Variants of a minibinder against ADP-ribosyl-(dinitrogen reductase) hydrolase

The target is ADP-ribosyl-(dinitrogen reductase) hydrolase from Pseudomonadota.

Target sequence, possibly a single domain: MRMFLSPATRQKLARTDHNVTEQEIIQCFANRDRVFLTDTRPEHQTPVPTQWFVSETDYGRKLKVVFICDPASKIVDIKSAYPAAPEVERIYTKYASLLT

Starting binder sequence: MKLEEVKTLEDAEKYLKEVIEWGKREGYSDEQIFVVAEVMIDKIVIKGKKGDISNFDPESYEGKKRLRRVVKRLLPDEGYLKFFLQ

Here is the predicted structure of the unmutated complex.
Amino acid sequence: MRMFLSPATRQKLARTDHNVTEQEIIQCFANRDRVFLTDTRPEHQTPVPTQWFVSETDYGRKLKVVFICDPASKIVDIKSAYPAAPEVERIYTKYASLLT
Amino acid sequence: MKLEEVKTLEDAEKYLKEVIEWGKREGYSDEQIFVVAEVMIDKIVIKGKKGDISNFDPESYEGKKRLRRVVKRLLPDEGYLKFFLQ
């Protein structure tokens, strides 16, 4: 069981328009205050549903994080992470309930 | 124990404990184990919303608080302290 970044994901995160580190993703999970959302769009259906959330790093950088986790494997497979546009943050806040 | 075998809130607490302890035995960092534990709490809540867990109301704070307490006890330096220190 672990957080996993495939070589393809690592290349994607290294792009200048992402520029997101594994530590920033860990911080986003640690700083999360709302539930995960599931991507239900028909064109995005996968055998294990893709989930996502918006959180911030320890220094306030707001990121959208996208992952898949099959509970049988207990591998949290990070598919993407990038700066959250204001509209993405607004959608997340509207639909994702607070954890408390 | 497997997630499919979780039938009560007590089973869910045991499941989370086993996930965390297994991760420690495998040598994963507490940060990585915390990420997995938070995702497994979400899977437990989804299972509870389907009515599959007795004595657990997934809309209630108390059940979720008990699950988070397991994480806090076994991974005391993760997530929860950051919320208090911010």
């Amino acid at each position: 069981m672990r957080m996993f970044l495939s070589p393809a994901t690592r290349q994607k995160l290294a792009r200048t328009d992402h520029n997101v580190t594994e530590q920033e993703i860990i911080q986003c999970f640690a700083n999360r205050d709302r539930v995960f959302l599931t991507d239900t769009r028909p064109e995005h259906q996968t055998p294990v549903p893709t989930q996502w959330f918006v959180s911030e790093t320890d220094y306030g950088r707001k990121l959208k994080v996208v992952f898949i986790c099959d509970p049988a494997s207990k591998i949290v497979d990070i598919k993407s992470a990038y700066p959250a546009a204001p509209e993405v943050e607004r959608i997340y806040t509207k639909y994702a309930s607070l954890l408390t | 124990m497997k997630l499919e075998e979780v039938k009560t809130l007590e089973d869910a607490e045991k499941y989370l404990k086993e996930v965390i302890e297994w991760g420690k035995r495998e040598g994963y960092s507490d940060e990585q184990i915390f990420v997995v534990a938070e995702v497994m709490i979400d899977k437990i809540v989804i299972k509870g919303k389907k009515g599959d867990i007795s004595n657990f109301d997934p809309e209630s704070y108390e059940g979720k608080k008990r699950l988070r307490r397991v994480v806090k006890r076994l991974l005391p330096d993760e997530g929860y302290l950051k919320f208090f220190l911010q």

Every structure and every effect on binding described here is a computed prediction, not a measurement.

The first design combines Tyr61Lys and Gly79Asn. Binder Tyr61, in the third helix, rests against target Thr100, while the binder's loop residue Gly79 grazes target Ala30. The predicted effect on affinity is detrimental. Lys61 keeps the contact with Thr100 and adds a hydrogen bond, Asn79 has no steady partner, and binder Glu31 loses its hydrogen bond to target Gln23. These changes do not reveal which mutation is responsible. The starting sequence remains the working design.

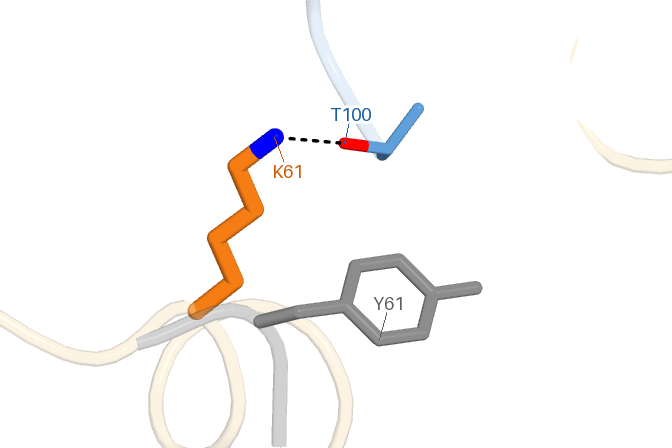
Tyr61Lys beside target Thr100, with the old side chain in gray, the new one in orange and the target in blue. Throughout, dashed lines are the polar contacts of just the one model drawn; only those that persist from model to model count as bonds in the text.

Val39Ile alters a valine in the binder's second helix that sits among target Phe36, Phe67, Cys69 and Val76. It probably impairs binding severely and is set aside. No reliable complex is predicted, which suggests that this hydrophobic pocket has no room for even one more carbon.

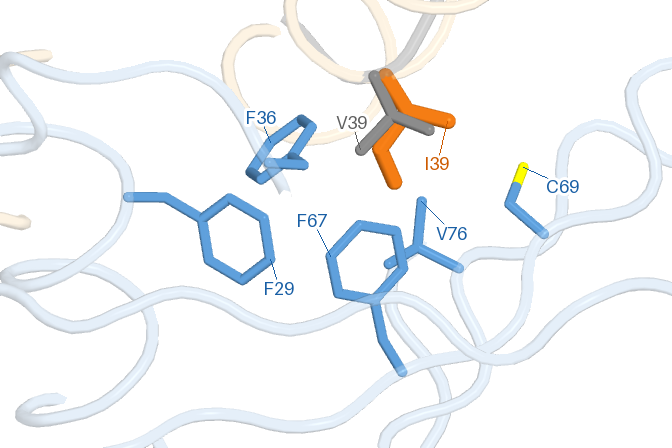
Val39Ile overlaid on the earlier pose, with target Phe29, Phe36, Phe67, Cys69 and Val76.

The next design pairs Met40Gln with Phe83Pro. Binder Met40, in the second helix, lies against target Pro71 and Lys74, and Phe83, in the binder's C-terminal loop, brushes target Ala30 and Arg32. If these mutations are made, the binder is expected to bind far worse, so neither is kept. Its position on the target becomes uncertain. Either a more polar side chain at 40 or a constrained backbone at 83 could be the cause.

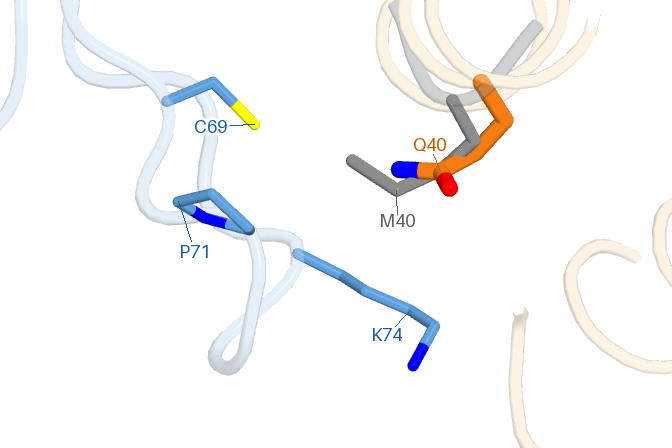
Met40Gln with target Cys69, Pro71 and Lys74.

Phe83Lys and Phe84Tyr change neighbors in the C-terminal loop, where Phe83 only skims the target and Phe84 makes no lasting contact. With this pair, the binder's predicted hold tightens, and the variant becomes the working design. Lys83 forms a salt bridge with target Asp58, while Tyr84 hydrogen-bonds to that aspartate and leans on target Ala30. Binder Gln32 also gains contact with target Met3. An amine and a hydroxyl plausibly suit this partly polar surface better than bare phenyl rings do, though their contributions cannot be separated.

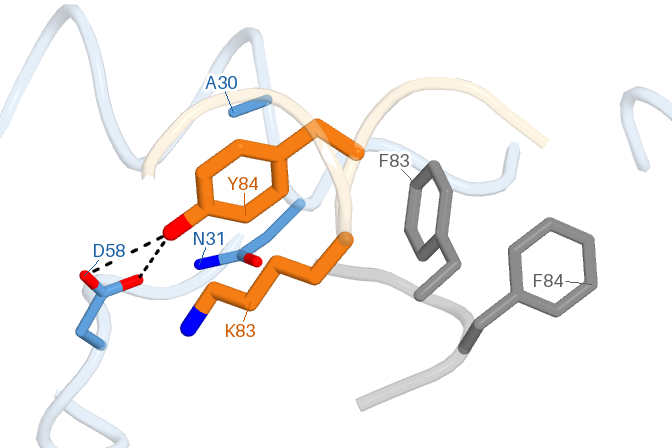
Phe83Lys and Phe84Tyr with target Ala30, Asn31 and Asp58, the old binder overlaid on the new pose.

Val35Leu comes with Leu81Pro. Binder Val35, in the second helix, contacts target Met3, Phe29 and Val76, whereas Leu81, in the binder's loop, has no steady target partner. The substitutions enhance predicted affinity, and both enter the working design. Leu35 retains the valine's partners and also reaches target Ile26, while Pro81 grazes target Asn31. The binder shifts as a whole. Its Trp22, Tyr28 and Ser29 gain contacts with target Lys74, Ile75 and Met1, respectively, as its Leu3, Tyr15 and Val19 leave target Pro71, Lys74 and Met1. Leucine may fill the hydrophobic patch more fully, and proline may steady the loop, but neither effect is isolated.

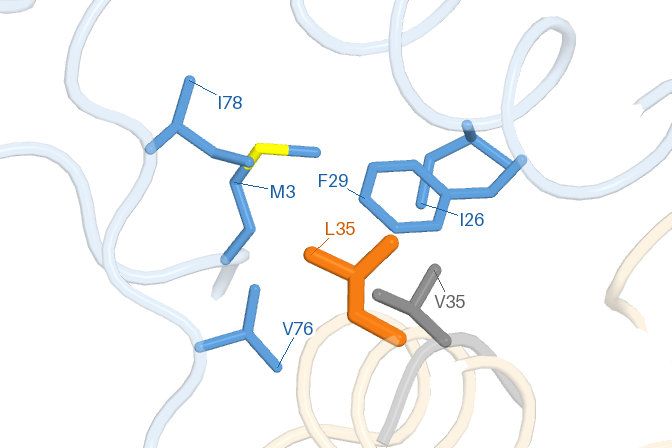
Val35Leu among target Met3, Ile26, Phe29, Val76 and Ile78.

Another design carries Gln32Phe and Tyr80Val. Binder Gln32, in the second helix, lies along target Ile75 and Val76 and hydrogen-bonds to the Val76 backbone. Binder Tyr80, in the loop, rests on target Ala30. The complex is likely much looser than with the working design, and the pair is dropped. No dependable pose emerges. Phenylalanine cannot reproduce the glutamine's hydrogen bond and valine has less reach than tyrosine, so either loss may matter.

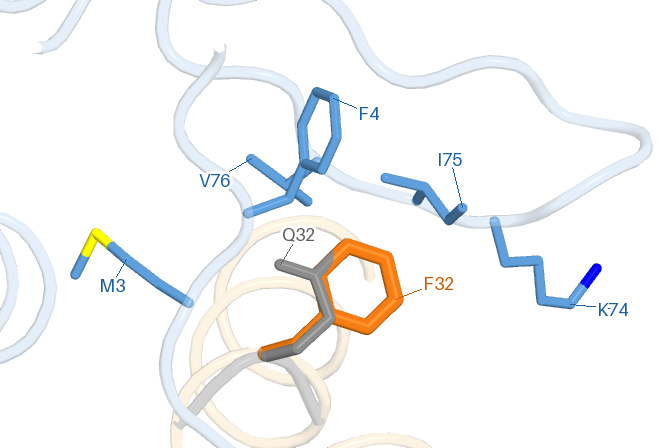
Gln32Phe overlaid on the earlier pose, with target Met3, Phe4, Ile75 and Val76.

Trp22Glu and Asp42Glu affect the first and second helices. Binder Trp22 lies against target Lys74. Binder Asp42 touches target Arg32, Val35 and Phe36, forming a salt bridge with the arginine and a hydrogen bond to the Phe36 backbone. The computed effect on affinity is strongly detrimental, and the working design stands. Glu22 now touches target Met1, and Glu42 keeps the salt bridge but lacks the backbone bond. The binder shifts, recovering some starting contacts while its Tyr28 and Ser29 lose their contacts with target Ile75, Met1 and Arg2. The missing indole ring, the longer acid or both may unseat it.

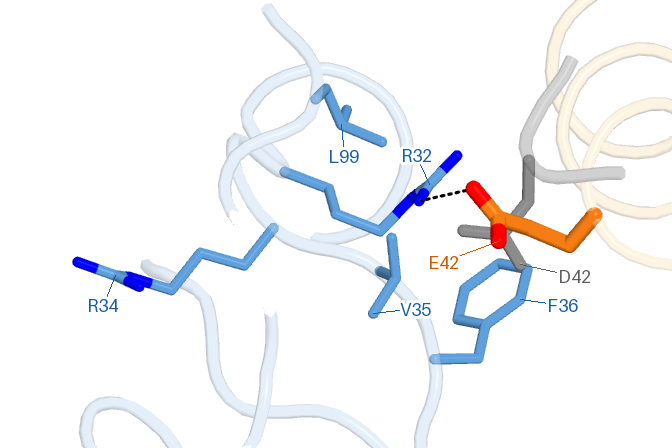
Asp42Glu with target Arg32, Arg34, Val35, Phe36 and Leu99.

Leu35Glu replaces the binder leucine that meets target Met3, Ile26, Phe29 and Val76. It probably impairs binding greatly and is not retained. The binder has no well-defined placement, presumably because burying a carboxylate among nonpolar side chains strips away its water and offers no countercharge.

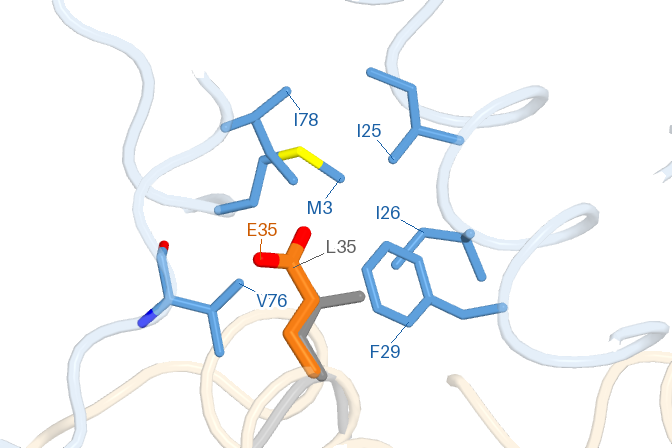
Leu35Glu overlaid on the earlier pose, with target Met3, Ile26, Phe29 and Val76.

Phe34Lys and Ile46Val both lie in the second helix. Binder Phe34 covers target Ile26 and Ala30, and binder Ile46 just reaches target Val35. If both are made, the binder is predicted to bind much worse, and they are discarded. The resulting pose is too uncertain to read. Exchanging a ring for a charge on a nonpolar surface is a plausible cost, although the shorter side chain at 46 may contribute.

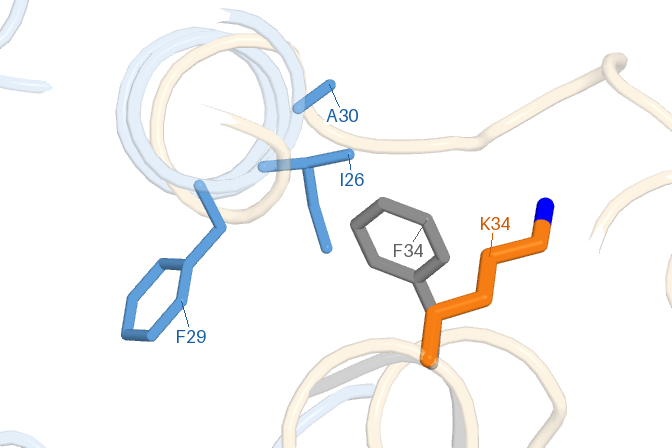
Phe34Lys overlaid on the earlier pose, with target Ile26, Phe29 and Ala30.

Leu35Ile puts an isomer in place of the leucine facing target Met3, Ile26, Phe29 and Val76. With this mutation, the modelled hold loosens, so leucine stays. Ile35 misses Ile26, just as the original valine does. Despite some new packing elsewhere, binder Gln32 loses its hydrogen bond to the target Val76 backbone, and binder Ser29 its packing against target Met1 and Arg2. Shape appears to matter as well as hydrophobicity, since leucine branches farther from the backbone and carries its bulk farther into the patch.

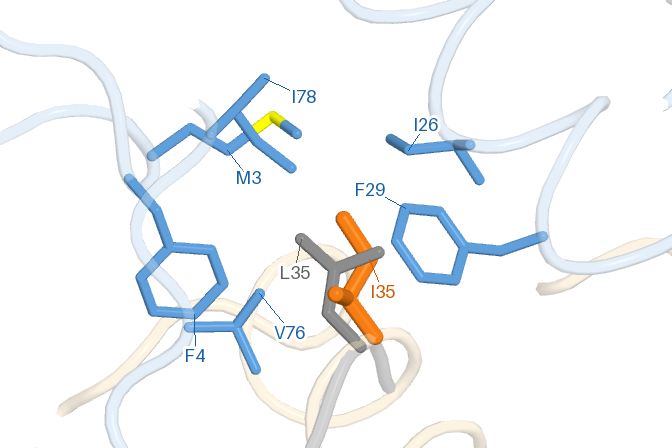
Leu35Ile among target Met3, Phe4, Ile26, Phe29, Val76 and Ile78.

Phe34Tyr adds a hydroxyl to the ring over target Ile26 and Ala30, and the accompanying Asp42Asn neutralizes the acid paired with target Arg32. These substitutions sharply reduce predicted affinity and are left out. No convincing bound arrangement is found. The cause could be a lost salt bridge, a poorly accommodated hydroxyl or both.

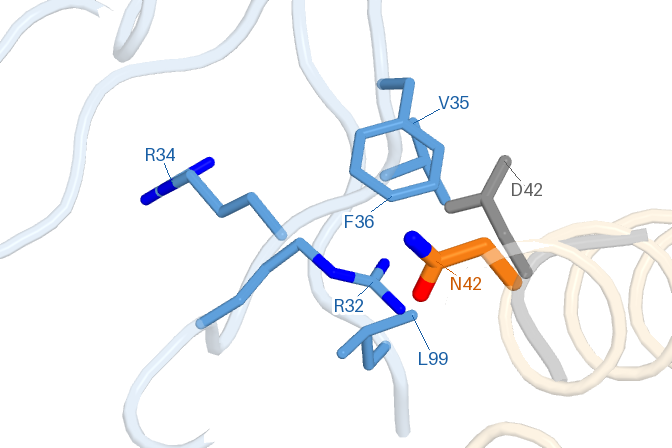
Asp42Asn overlaid on the earlier pose, with target Arg32, Val35 and Phe36.

Asp42Pro changes the same aspartate, together with Tyr84Leu at a loop residue that now only skims target Ala30, Asn31 and Asp33. The complex is predicted to be far looser than with the working design, which is retained. New contacts cannot be assigned with confidence. Proline removes the charge and tends to disrupt a helix, which could explain the result, but the loop mutation cannot be excluded.

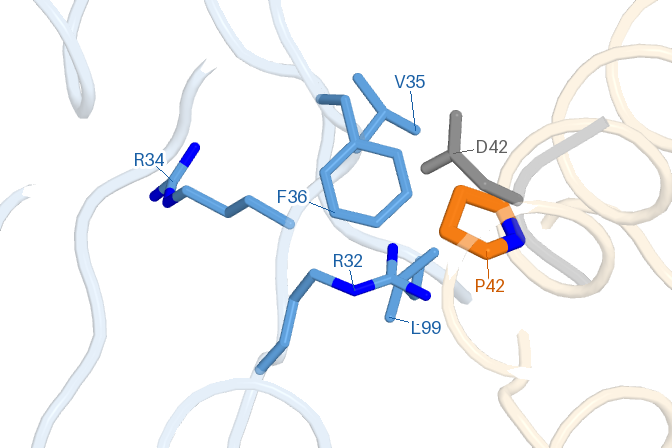
Asp42Pro overlaid on the earlier pose, with target Arg32, Val35 and Phe36.

Val36Met is combined with Asp42Leu. Binder Val36, in the second helix, touches target Lys74, while Asp42 makes its polar links to target Arg32 and Phe36. If these mutations are made, binding is expected to be much weaker, and neither is carried forward. The binder finds no clear seat. Leucine cannot supply the aspartate's polar bonds, and methionine may be too large for position 36.

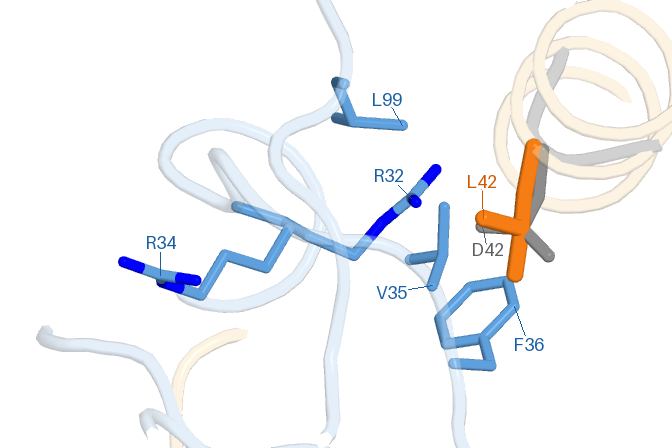
Asp42Leu overlaid on the earlier pose, with target Arg32, Val35 and Phe36.

Leu35Gln alters the leucine in the patch around target Phe29, and Lys64Glu reverses the charge of a third-helix residue resting on target Leu99. With both, the computed hold loosens greatly, and the working design is unchanged. No trustworthy pose results. An amide in the nonpolar patch would plausibly be unfavorable, as glutamate appears to be, though the charge reversal may add to the loss.

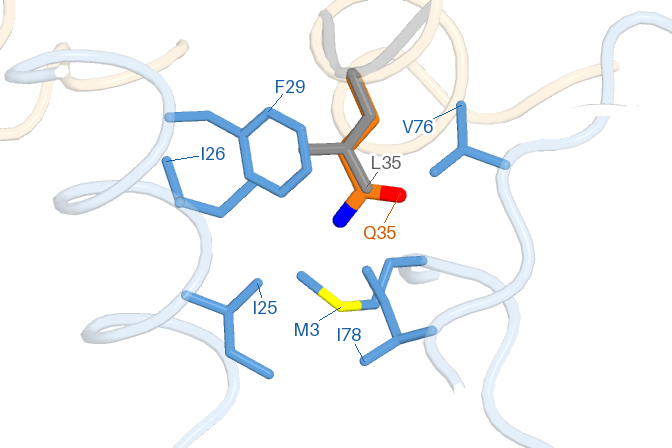
Leu35Gln overlaid on the earlier pose, with target Met3, Ile26, Phe29 and Val76.

Tyr61Lys now appears alone, replacing the binder tyrosine that lies against target Thr100. The substitution enhances predicted affinity and joins the working design. Lys61 still touches Thr100, and the differences arise elsewhere. Binder Lys83 gains a hydrogen bond to the target Asn31 backbone, binder Tyr84 takes over from Tyr80 against target Ala30, and binder Arg68 loses a bond to the target Phe29 backbone. The local contact does not explain the gain. The first design's poorer showing may therefore reflect Gly79Asn or the different surrounding sequence and pose.

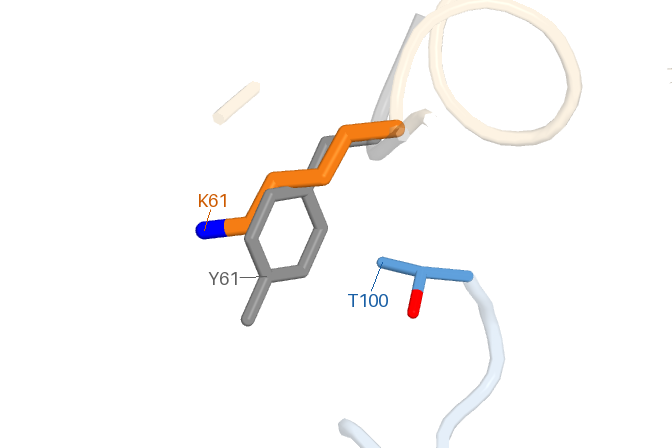
Tyr61Lys beside target Thr100.

Val36Leu lengthens the binder side chain next to target Lys74. The modelled complex is likely looser than with the working design, so valine stays. Leu36 touches the same lysine, and the contacts give no clear reason. The site may simply favor a compact residue, which would also fit the design containing Val36Met.

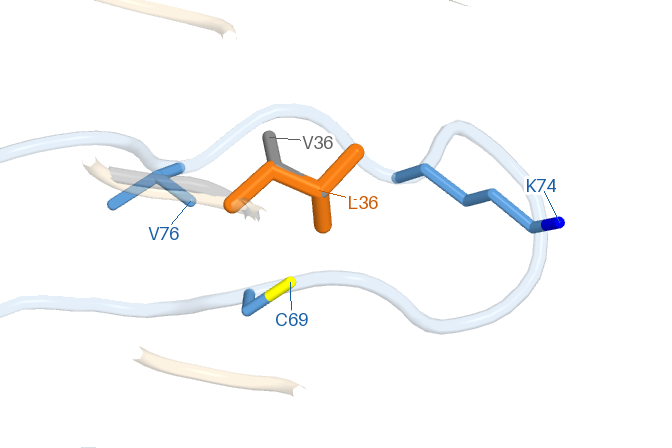
Val36Leu with target Cys69, Lys74 and Val76.

Tyr28Leu changes a residue that rests on target Ile75 from the loop between the binder's first two helices. It probably makes no appreciable difference to binding, and the working design keeps tyrosine. Leu28 makes the same contact, suggesting that nonpolar bulk is enough here, without the ring or hydroxyl.

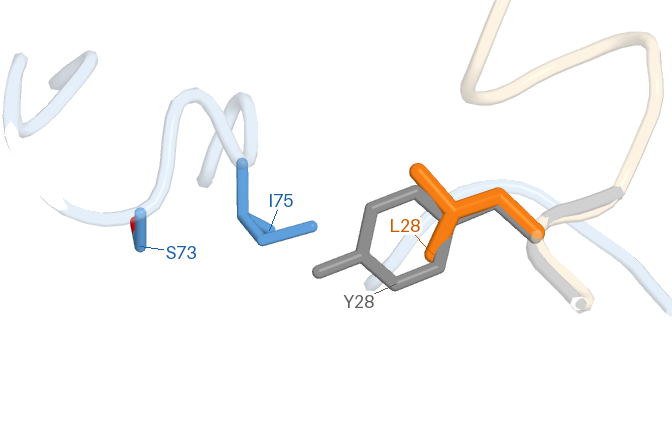
Tyr28Leu with target Ser73 and Ile75.

Gln32Glu is paired with Lys83Phe. Binder Gln32 now hydrogen-bonds to the backbone of target Phe4 and Val76, while binder Lys83 bonds to the target Asn31 backbone and forms a salt bridge with target Asp33. The expected effect on affinity is strongly detrimental, and both are rejected. Glu32 merely brushes target Met1 through Phe4, and Phe83 only grazes Asn31. Neither new side chain ordinarily donates hydrogen bonds, so the loss could arise at either site.

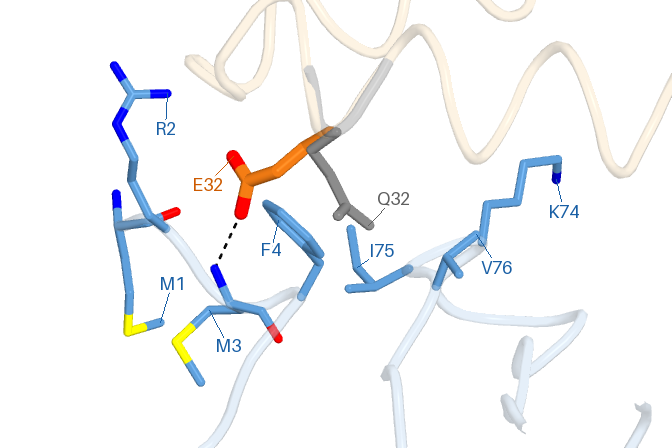
Gln32Glu with target Met1 through Phe4 and Lys74 through Val76.

Glu38Lys and Lys49Asn both fall in the second helix. Binder Glu38 lies against target Phe29 and holds target Arg32 through a salt bridge and a backbone hydrogen bond. Binder Lys49 bonds to the backbone of target Leu98 and Thr100. The predicted effect on affinity is severely detrimental, and neither is adopted. The complex has no reliable geometry. Lys38 would probably repel the arginine, and Asn49 may be too short to reach the target's C-terminus.

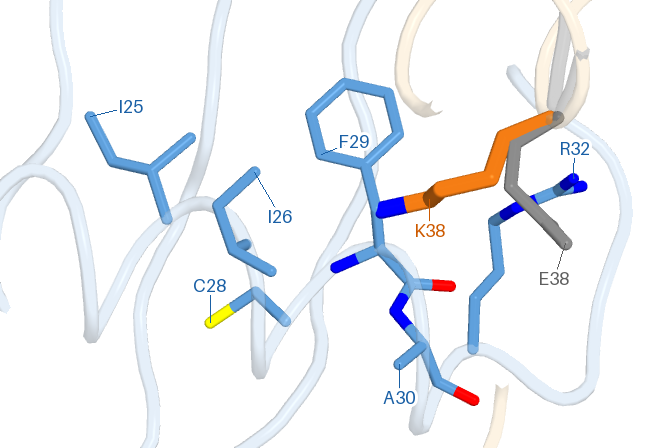
Glu38Lys overlaid on the earlier pose, with target Ile26, Phe29, Ala30 and Arg32.

The best design overall carries Val35Leu, Tyr61Lys, Leu81Pro, Phe83Lys and Phe84Tyr. It is predicted to bind far better than the starting binder, with a confidently modelled interface.

Its sequence: MKLEEVKTLEDAEKYLKEVIEWGKREGYSDEQIFLVAEVMIDKIVIKGKKGDISNFDPESKEGKKRLRRVVKRLLPDEGYPKKYLQ

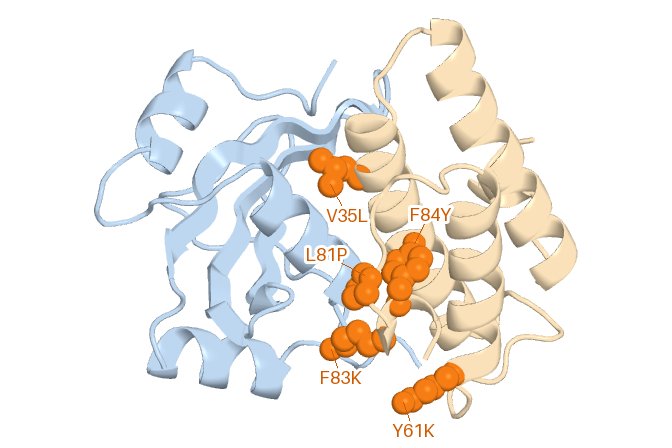
The whole final complex, with the target in pale blue, the binder in pale orange and side chains that differ from the start as orange spheres.

Against this target, the predictions favor a binder whose second helix presents closely fitted nonpolar side chains. Binder position 35 does best with leucine against target Met3, Ile26, Phe29 and Val76, with isoleucine poorer and glutamate much poorer. Valine is preferred to the larger residues tried at binder position 39, facing target Phe36, Phe67 and Cys69, and at position 36, beside target Lys74. Binder Phe34 covers target Ile26, Phe29 and Ala30, while binder position 28 accepts either tyrosine or leucine against target Ile75.

Around this core, the predictions favor matched polar groups: binder Gln32 for the backbone of target Phe4 and Val76, binder Glu38 and Asp42 for target Arg32, and binder Lys83 for target Asn31 and Asp33. These preferences, like that for Phe34, are less certain because they rest on paired mutations. Binder lysines 49, 61 and 64 line the target's C-terminal residues, and binder Pro81 and Tyr84 lie against target Ala30. The changes that the predictions discourage are added bulk at binder positions 36 and 39, charged or polar groups at 34 and 35, loss of the acids at 38 and 42, and loss of the hydrogen-bond donors at 32 and 83.